Reading the interface of a minibinder for a colicin D immunity protein domain

The target, a colicin D immunity protein domain-containing protein from Campylobacteraceae (possibly just one domain of it): MTYDELELEAYLLEILEEYKNFDNMDDEELYELMSNVASYMDDDYEEAYEYVTQFGPIDKKRILALDLPR

The starting binder, an 86-residue minibinder: DEWRRELARVRRFIRILRRLPRVPRRTYRIGQRAFQIERRELEELLAAAEAGGSSPELRERIRYQASIVDALERVLDRIERRRRRR

Modelled complex:
Amino acid sequence: MTYDELELEAYLLEILEEYKNFDNMDDEELYELMSNVASYMDDDYEEAYEYVTQFGPIDKKRILALDLPR
Amino acid sequence: DEWRRELARVRRFIRILRRLPRVPRRTYRIGQRAFQIERRELEELLAAAEAGGSSPELRERIRYQASIVDALERVLDRIERRRRRR
Repeated sequence: MTYDELELEAYLLEILEEYKNFDNMDDEELYELMSNVASYMDDDYEEAYEYVTQFGPIDKKRILALDLPR
Repeated sequence: DEWRRELARVRRFIRILRRLPRVPRRTYRIGQRAFQIERRELEELLAAAEAGGSSPELRERIRYQASIVDALERVLDRIERRRRRR
């Protein structure tokens, strides 16, 4: 366990406390969420998606439509 | 200042655990791991103070570390008791 892991866990829980689920976030908010998480993972957006979806589902097609950096 | 920033992250995590009505199982497990790590760190700090005497900074660090370990233990105990009632 690292302190980055605690920080990410707290961040995701606060997001869900506010939005209840990821479907209530608009695309700009979801883009920002993905970018923030990816910054802890050497900008690996695939790893970020896998991590974020442990907290709730996100349609893969929606993620692809965001056109996140590769 | 590294240890202060690290403990501030743990404190923020504890505050979230305190206000969540239902804590996910994964979050509880992360909390248990954090508790074991921070308790071991406290033990190492106490041993260092015994071995070489303590400075004001070491005493402050021990005080803060101990308060975090205690708070984390208390919140995890409460979560476990609530899980058993369900």

The site centres on an acidic helix near the target's N terminus. Target Y3, L6, A10 and L13 offer nonpolar surface, bordered by the carboxylates of target D4, E5, E7, E9, E14 and E17, with target M1, Q54 and F55 nearby. The binder meets this surface with its first two helices and the loop between them. All structures and effects here come from computation, and none from experiment.

Each mutant carries one or more swaps in the binder and is compared with the parent, the best design so far. Target residues are always marked as such; all others belong to the binder.

How does predicted affinity change with D1P and E38D?

Result: Predicted affinity falls, and the parent stays. D1 has no lasting contact with the target, whereas E38, in helix 2, lies against target Y3 and hydrogen-bonds to it. The mutant cannot be placed reliably on the target. Aspartate keeps the charge but may be too short to reach, though the proline could also contribute.

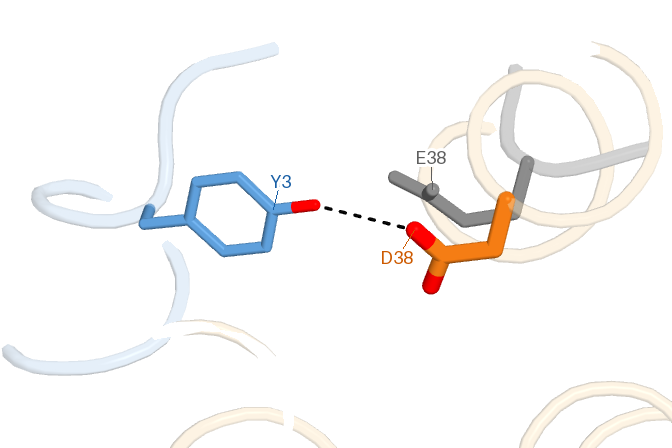
E38D beside target Y3, with the old side chain in gray, the new one in orange and target residues in blue. Here and below, any dashes link polar atoms that lie close in one sampled model; the description keeps to bonds found in a majority of the models.

Is L20V expected to enhance or reduce affinity?

Result: It is expected to do neither, so the parent stays. Valine rests on target L13 from the binder's loop, as leucine does, although T27 loses its contact with that residue. A smaller nonpolar side chain seems sufficient here.

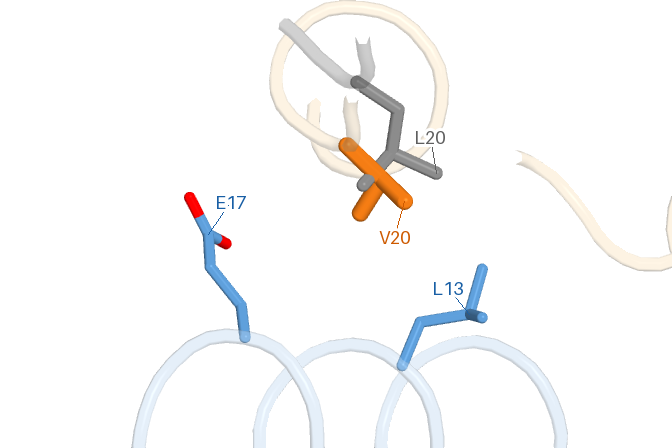
L20V with target L13 and E17.

Would the mutant with F13M and R26Y be predicted to bind better or worse than the parent?

Result: Far worse, by prediction. In the parent, F13 sits against target L6 and E9, while R26 forms a salt bridge with target E9 and a hydrogen bond with target Q54. No trustworthy complex emerges for the mutant. Methionine lacks the broad ring and tyrosine lacks the positive charge, and either loss could matter.

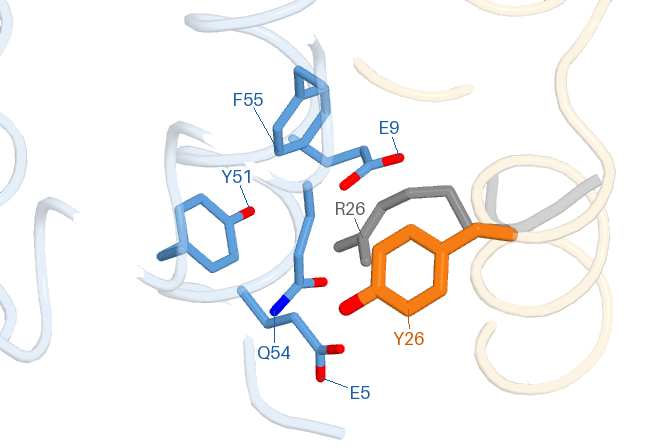
R26Y, laid onto the parent's pose, with target E5, E9, Y51, Q54 and F55.

R26L with A34L: keep or toss, going by predicted binding?

Result: Toss; predicted binding worsens greatly. Leucine cannot replace the charge pairing of R26 with target E9, and at position 34 it adds bulk where alanine fits against target L6. The mutant's placement is uncertain, so lost attraction and crowding are only possible explanations.

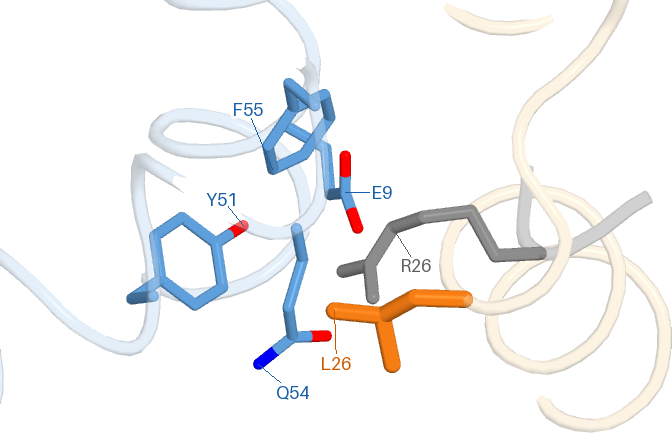
R26L with target E9, Y51, Q54 and F55.

How is modelled binding affected by I37F?

Result: Modelled binding hardly changes, and the parent stays. I37, in helix 2, touches target M1; the larger phenylalanine keeps that contact and also reaches target Y3. Touching more of the target does not necessarily improve a design.

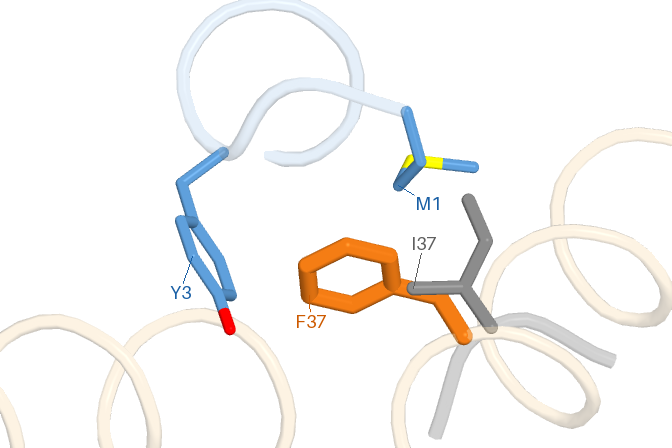
I37F with target M1 and Y3.

Rank E38S against the parent: which is predicted to bind more strongly?

Result: The parent is predicted to bind more strongly. The mutant has no dependable bound arrangement, but this lone swap shows that position 38 matters. Serine, like the earlier aspartate, is shorter than glutamate, which suggests that length is needed to lie along target Y3 and hydrogen-bond to it.

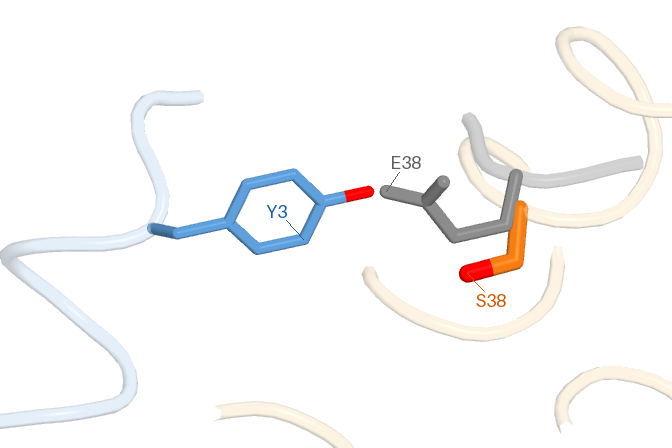
E38S with target Y3.

What happens to predicted affinity with R9K and I30L?

Result: Predicted affinity rises sharply, and this mutant becomes the parent. In helix 1, K9 preserves arginine's salt bridges to target D4 and E7 and its contact with target Y3, and now also lies against target E7. In helix 2, I30 touches only target E9, whereas L30 spreads across target M1, E5, L6 and E9. Leucine branches farther from the backbone, which may suit this surface, but the gain cannot be assigned to either swap alone.

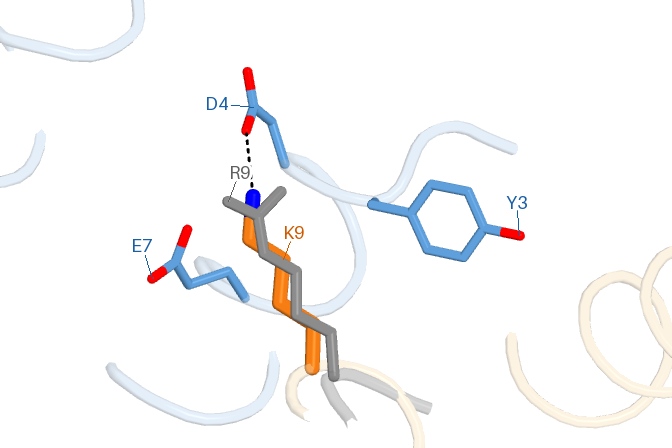
R9K with target Y3, D4 and E7.

Are E6V and R33I together expected to enhance or reduce affinity?

Result: They are expected to reduce it greatly. In the parent, E6 leans on target Y3 and R33 forms a salt bridge with target E5. The mutant finds no convincing position on the target. Isoleucine removes the positive charge, and both new side chains branch next to the backbone, which helices tend to dislike; either effect may contribute.

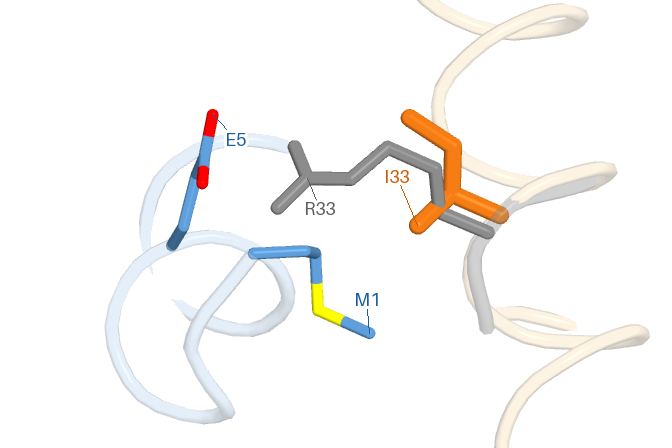
R33I with target M1 and E5.

Would the T27S mutant be expected to bind better or worse than the parent?

Result: Better, as modelled, and it becomes the parent. T27 hydrogen-bonds to target E9 and touches target E9 and L13. Serine gives up the contact with target L13, keeps those with target E9, and adds a backbone hydrogen bond to that glutamate. L20 also gains contact with target E17. Removing threonine's methyl group may let helix 2 settle more snugly while retaining the hydroxyl.

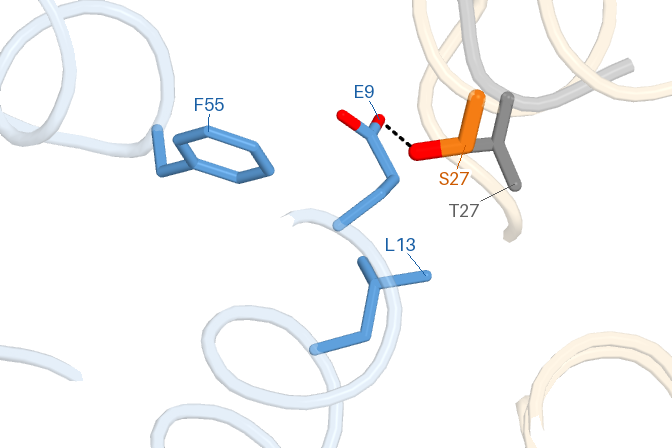
T27S with target E9, L13 and F55.

I37H with V69I: keep or toss, going by predicted binding?

Result: Keep; predicted binding improves, and both swaps pass into the new parent. By this stage I37 has no persistent target contact. H37 rests against target M1, and A34 gains contact with that methionine too. Position 69, in helix 3, has no stable contact before or after. Better packing around target M1 is a plausible cause, but an indirect effect of I69 on the binder's fold cannot be excluded.

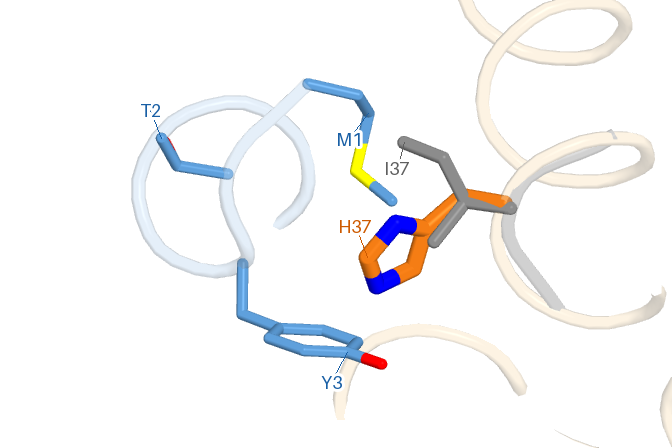
I37H with target M1, T2 and Y3.

How is modelled binding affected by E6M and L30R?

Result: Very negatively, in the model. M6 touches target Y3 as glutamate does. R30 keeps leucine's contacts with target E5, L6 and E9 and forms a salt bridge with target E5, but R33 loses its own bridge to that residue and A34 parts from target M1. The arginines may compete for the same carboxylate, although the share due to M6 is unknown.

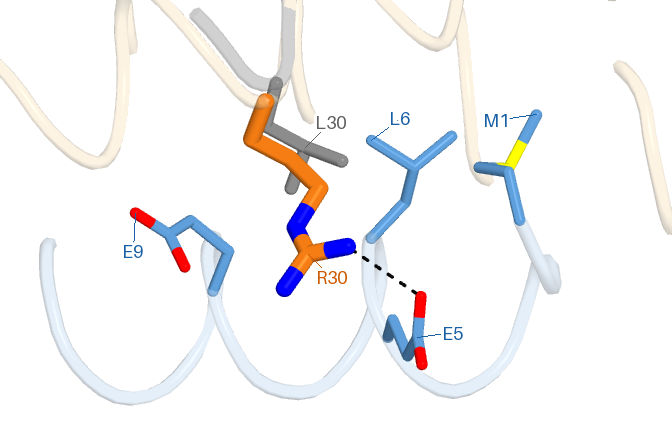
L30R with target M1, E5, L6 and E9.

Rank the mutant with R19K and L20W against the parent: which has the stronger predicted binding?

Result: The parent is predicted to be stronger. K19 retains the salt bridge to target E17, and W20 adds target L16 to leucine's contacts with target L13 and E17. However, F13 and I16 both lose touch with target A10, and I16 also leaves target E17. The bulky tryptophan may prop helix 1 away from the site, or the shorter lysine may shift it.

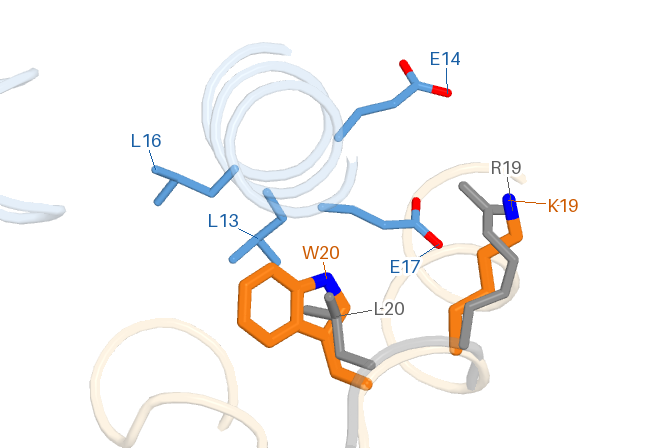
L20W and R19K with target L13, E14, L16 and E17.

How does predicted affinity respond to L20Y and E38D?

Result: Predicted affinity falls steeply, and the mutant cannot be positioned with any certainty. Tyrosine puts a large ring where leucine fits against target L13 and E17, while aspartate shortens the side chain that hydrogen-bonds to target Y3. Each echoes an earlier unfavorable mutant, but their effects are not separated here.

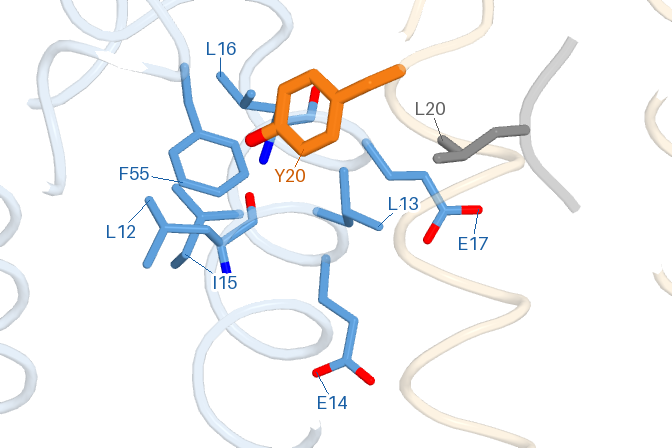
L20Y, laid onto the parent's pose, with target L13, L16, E17 and nearby residues.

Is the pairing of L17F and R19L expected to enhance or reduce affinity?

Result: It is expected to reduce affinity a great deal. Position 17 only grazes target L13, whether leucine or phenylalanine. L19 loses arginine's salt bridge to target E17 and makes no lasting contact in its place. F13 also slips off target A10, and I16 off target E17. The missing charge pair is a likely contributor, though the larger F17 could disturb the binder's own packing.

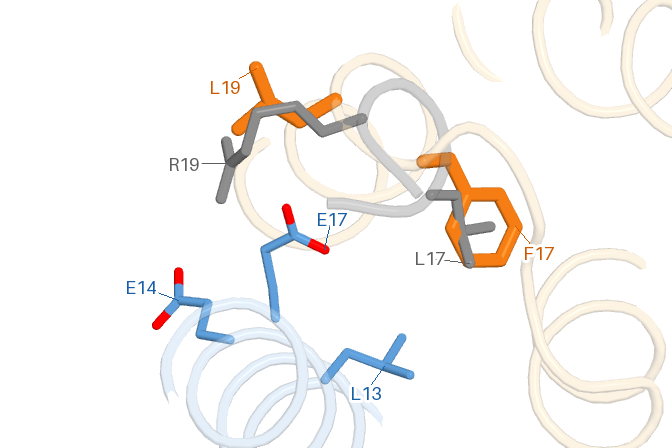
R19L and L17F with target L13, E14 and E17.

Would the I16N mutant be predicted to bind better or worse than the parent?

Result: It is predicted to bind far worse. I16 covers target A10, L13, E14 and E17. Asparagine loses target E17 but hydrogen-bonds to target E14 and the backbone of target A10, and R15 gains a salt bridge to target E14. Polar groups must shed water to form such bonds, so these probably fail to repay the loss of isoleucine's close nonpolar fit.

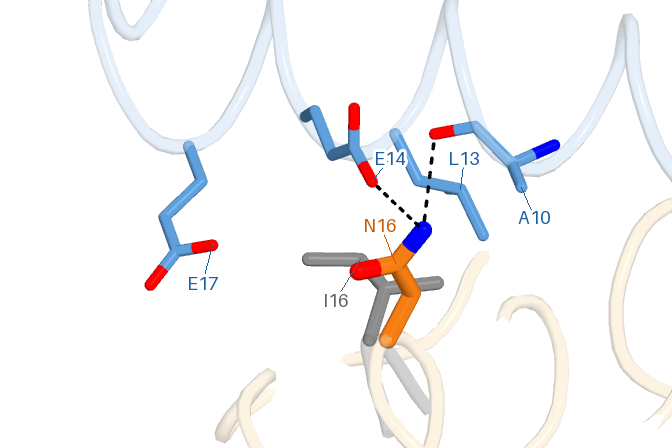
I16N with target A10, L13, E14 and E17.

S27I with L30R: keep or toss, going by predicted binding?

Result: Toss; predicted binding is much poorer, with no reliable picture of the complex. Isoleucine replaces the small side chain that hydrogen-bonds to target E9 with nonpolar bulk. Arginine brings a long, charged chain to where leucine meets target E5, L6 and E9. Both mutants containing L30R fare very badly, but neither tests it alone.

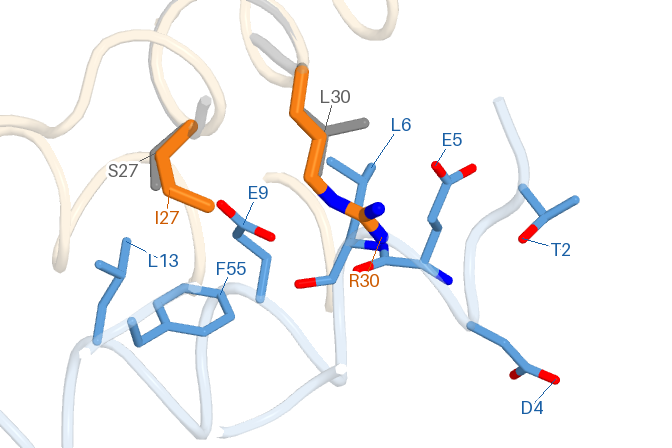
S27I and L30R, laid onto the parent's pose, with target E5, L6, E9, L13 and nearby residues.

How is modelled binding affected by V10L and Y28F?

Result: Very little, in the model, so the parent stays. V10 touches target Y3, while L10 touches target L6 instead, and E41 gains a hydrogen bond to target Y3. Position 28 makes no sustained target contact with either ring. The contacts seem to be rearranged without a net benefit.

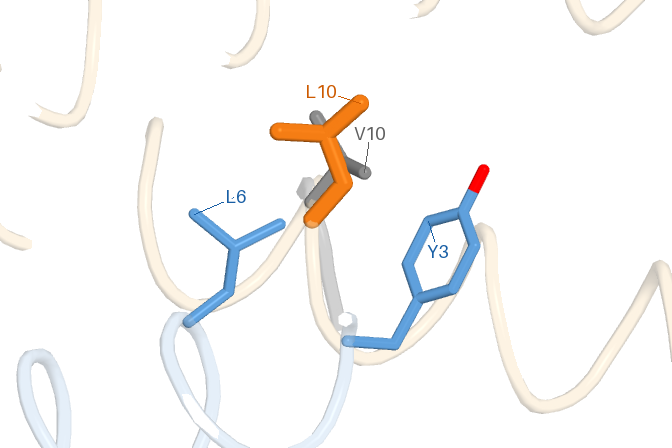
V10L with target Y3 and L6.

Rank the mutant with E6D and A34L against the parent: which is expected to bind more strongly?

Result: The parent is expected to bind more strongly. D6 still touches target Y3. L34 keeps alanine's contact with target L6 but loses target M1, which L30 picks up. R19 gains a salt bridge to target E14, yet K9 loses its bridge to target D4, F13 leaves target A10, and I16 leaves target E17. Such scattered changes suggest that the binder shifts, perhaps from bulk at position 34, perhaps from the shorter D6.

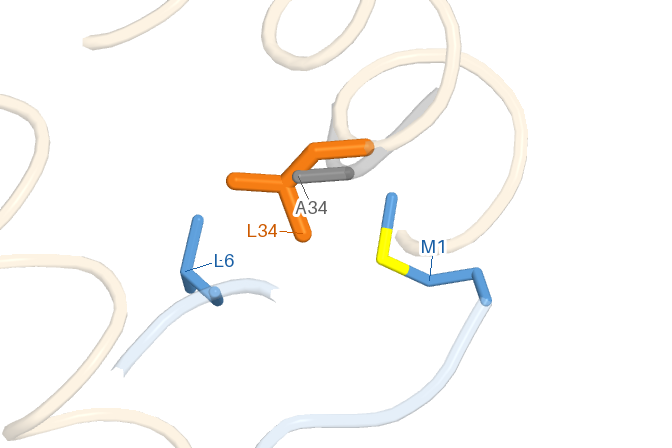
A34L with target M1 and L6.

What does I16L do to predicted affinity?

Result: Predicted affinity falls. Leucine still meets target A10, L13 and E14 but no longer target E17. F13 also loses its packing against target A10, and R26 its packing against target Q54. The drop is smaller than with asparagine, suggesting that both nonpolar character and isoleucine's particular shape matter here.

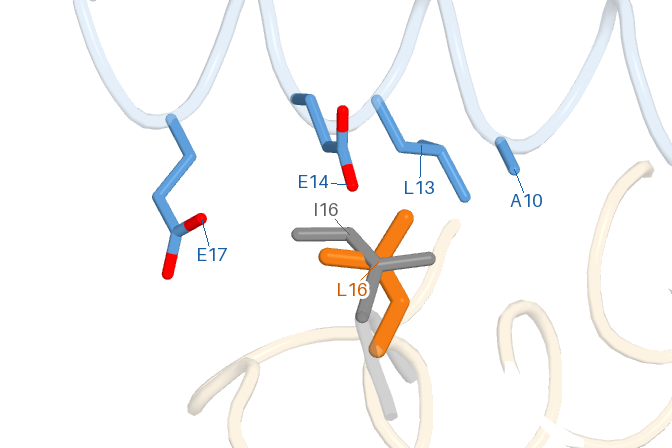
I16L with target A10, L13, E14 and E17.

The best design overall carries R9K, T27S, I30L, I37H and V69I. It is predicted to bind far better than the starting binder, and its interface is modelled with confidence.

Its sequence: DEWRRELAKVRRFIRILRRLPRVPRRSYRLGQRAFQHERRELEELLAAAEAGGSSPELRERIRYQASIIDALERVLDRIERRRRRR

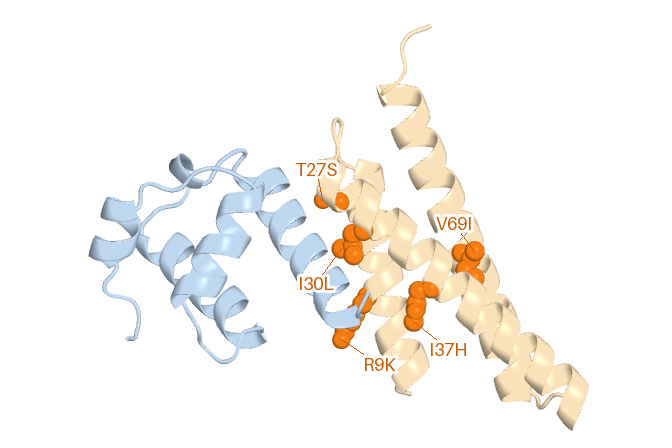
The whole final complex, with the target in pale blue, the binder in pale orange and the side chains that differ from the start as orange spheres.

For this target, the predictions favor a closely fitted nonpolar centre. F13, I16, L20 and L30 cover the stripe formed by target L6, A10 and L13. Isoleucine is preferred at position 16 over both leucine and asparagine, while position 20 accepts leucine or valine. Toward the target's N terminus, the best design sets a small A34 and the ring of H37 against target M1.

Around that centre, the predictions favor positive side chains facing the target's acids: K9 with target D4 and E7, R12 with target E14, R19 with target E17, R26 with target E9, and R33 with target E5. Hydrogen-bonding side chains appear to need a suitable size, with a small serine at position 27 for target E9 and a long glutamate at position 38 for target Y3.

The predictions argue most directly against replacing I16 or shortening E38. With less certainty, because the swaps come in pairs, they also disfavor removing the positive charge at 19, 26 or 33, placing large aromatic rings at 20, adding bulk at 27 or 34, and putting arginine at 30. They favor preserving the existing fit over adding a hydrogen bond or salt bridge at its expense.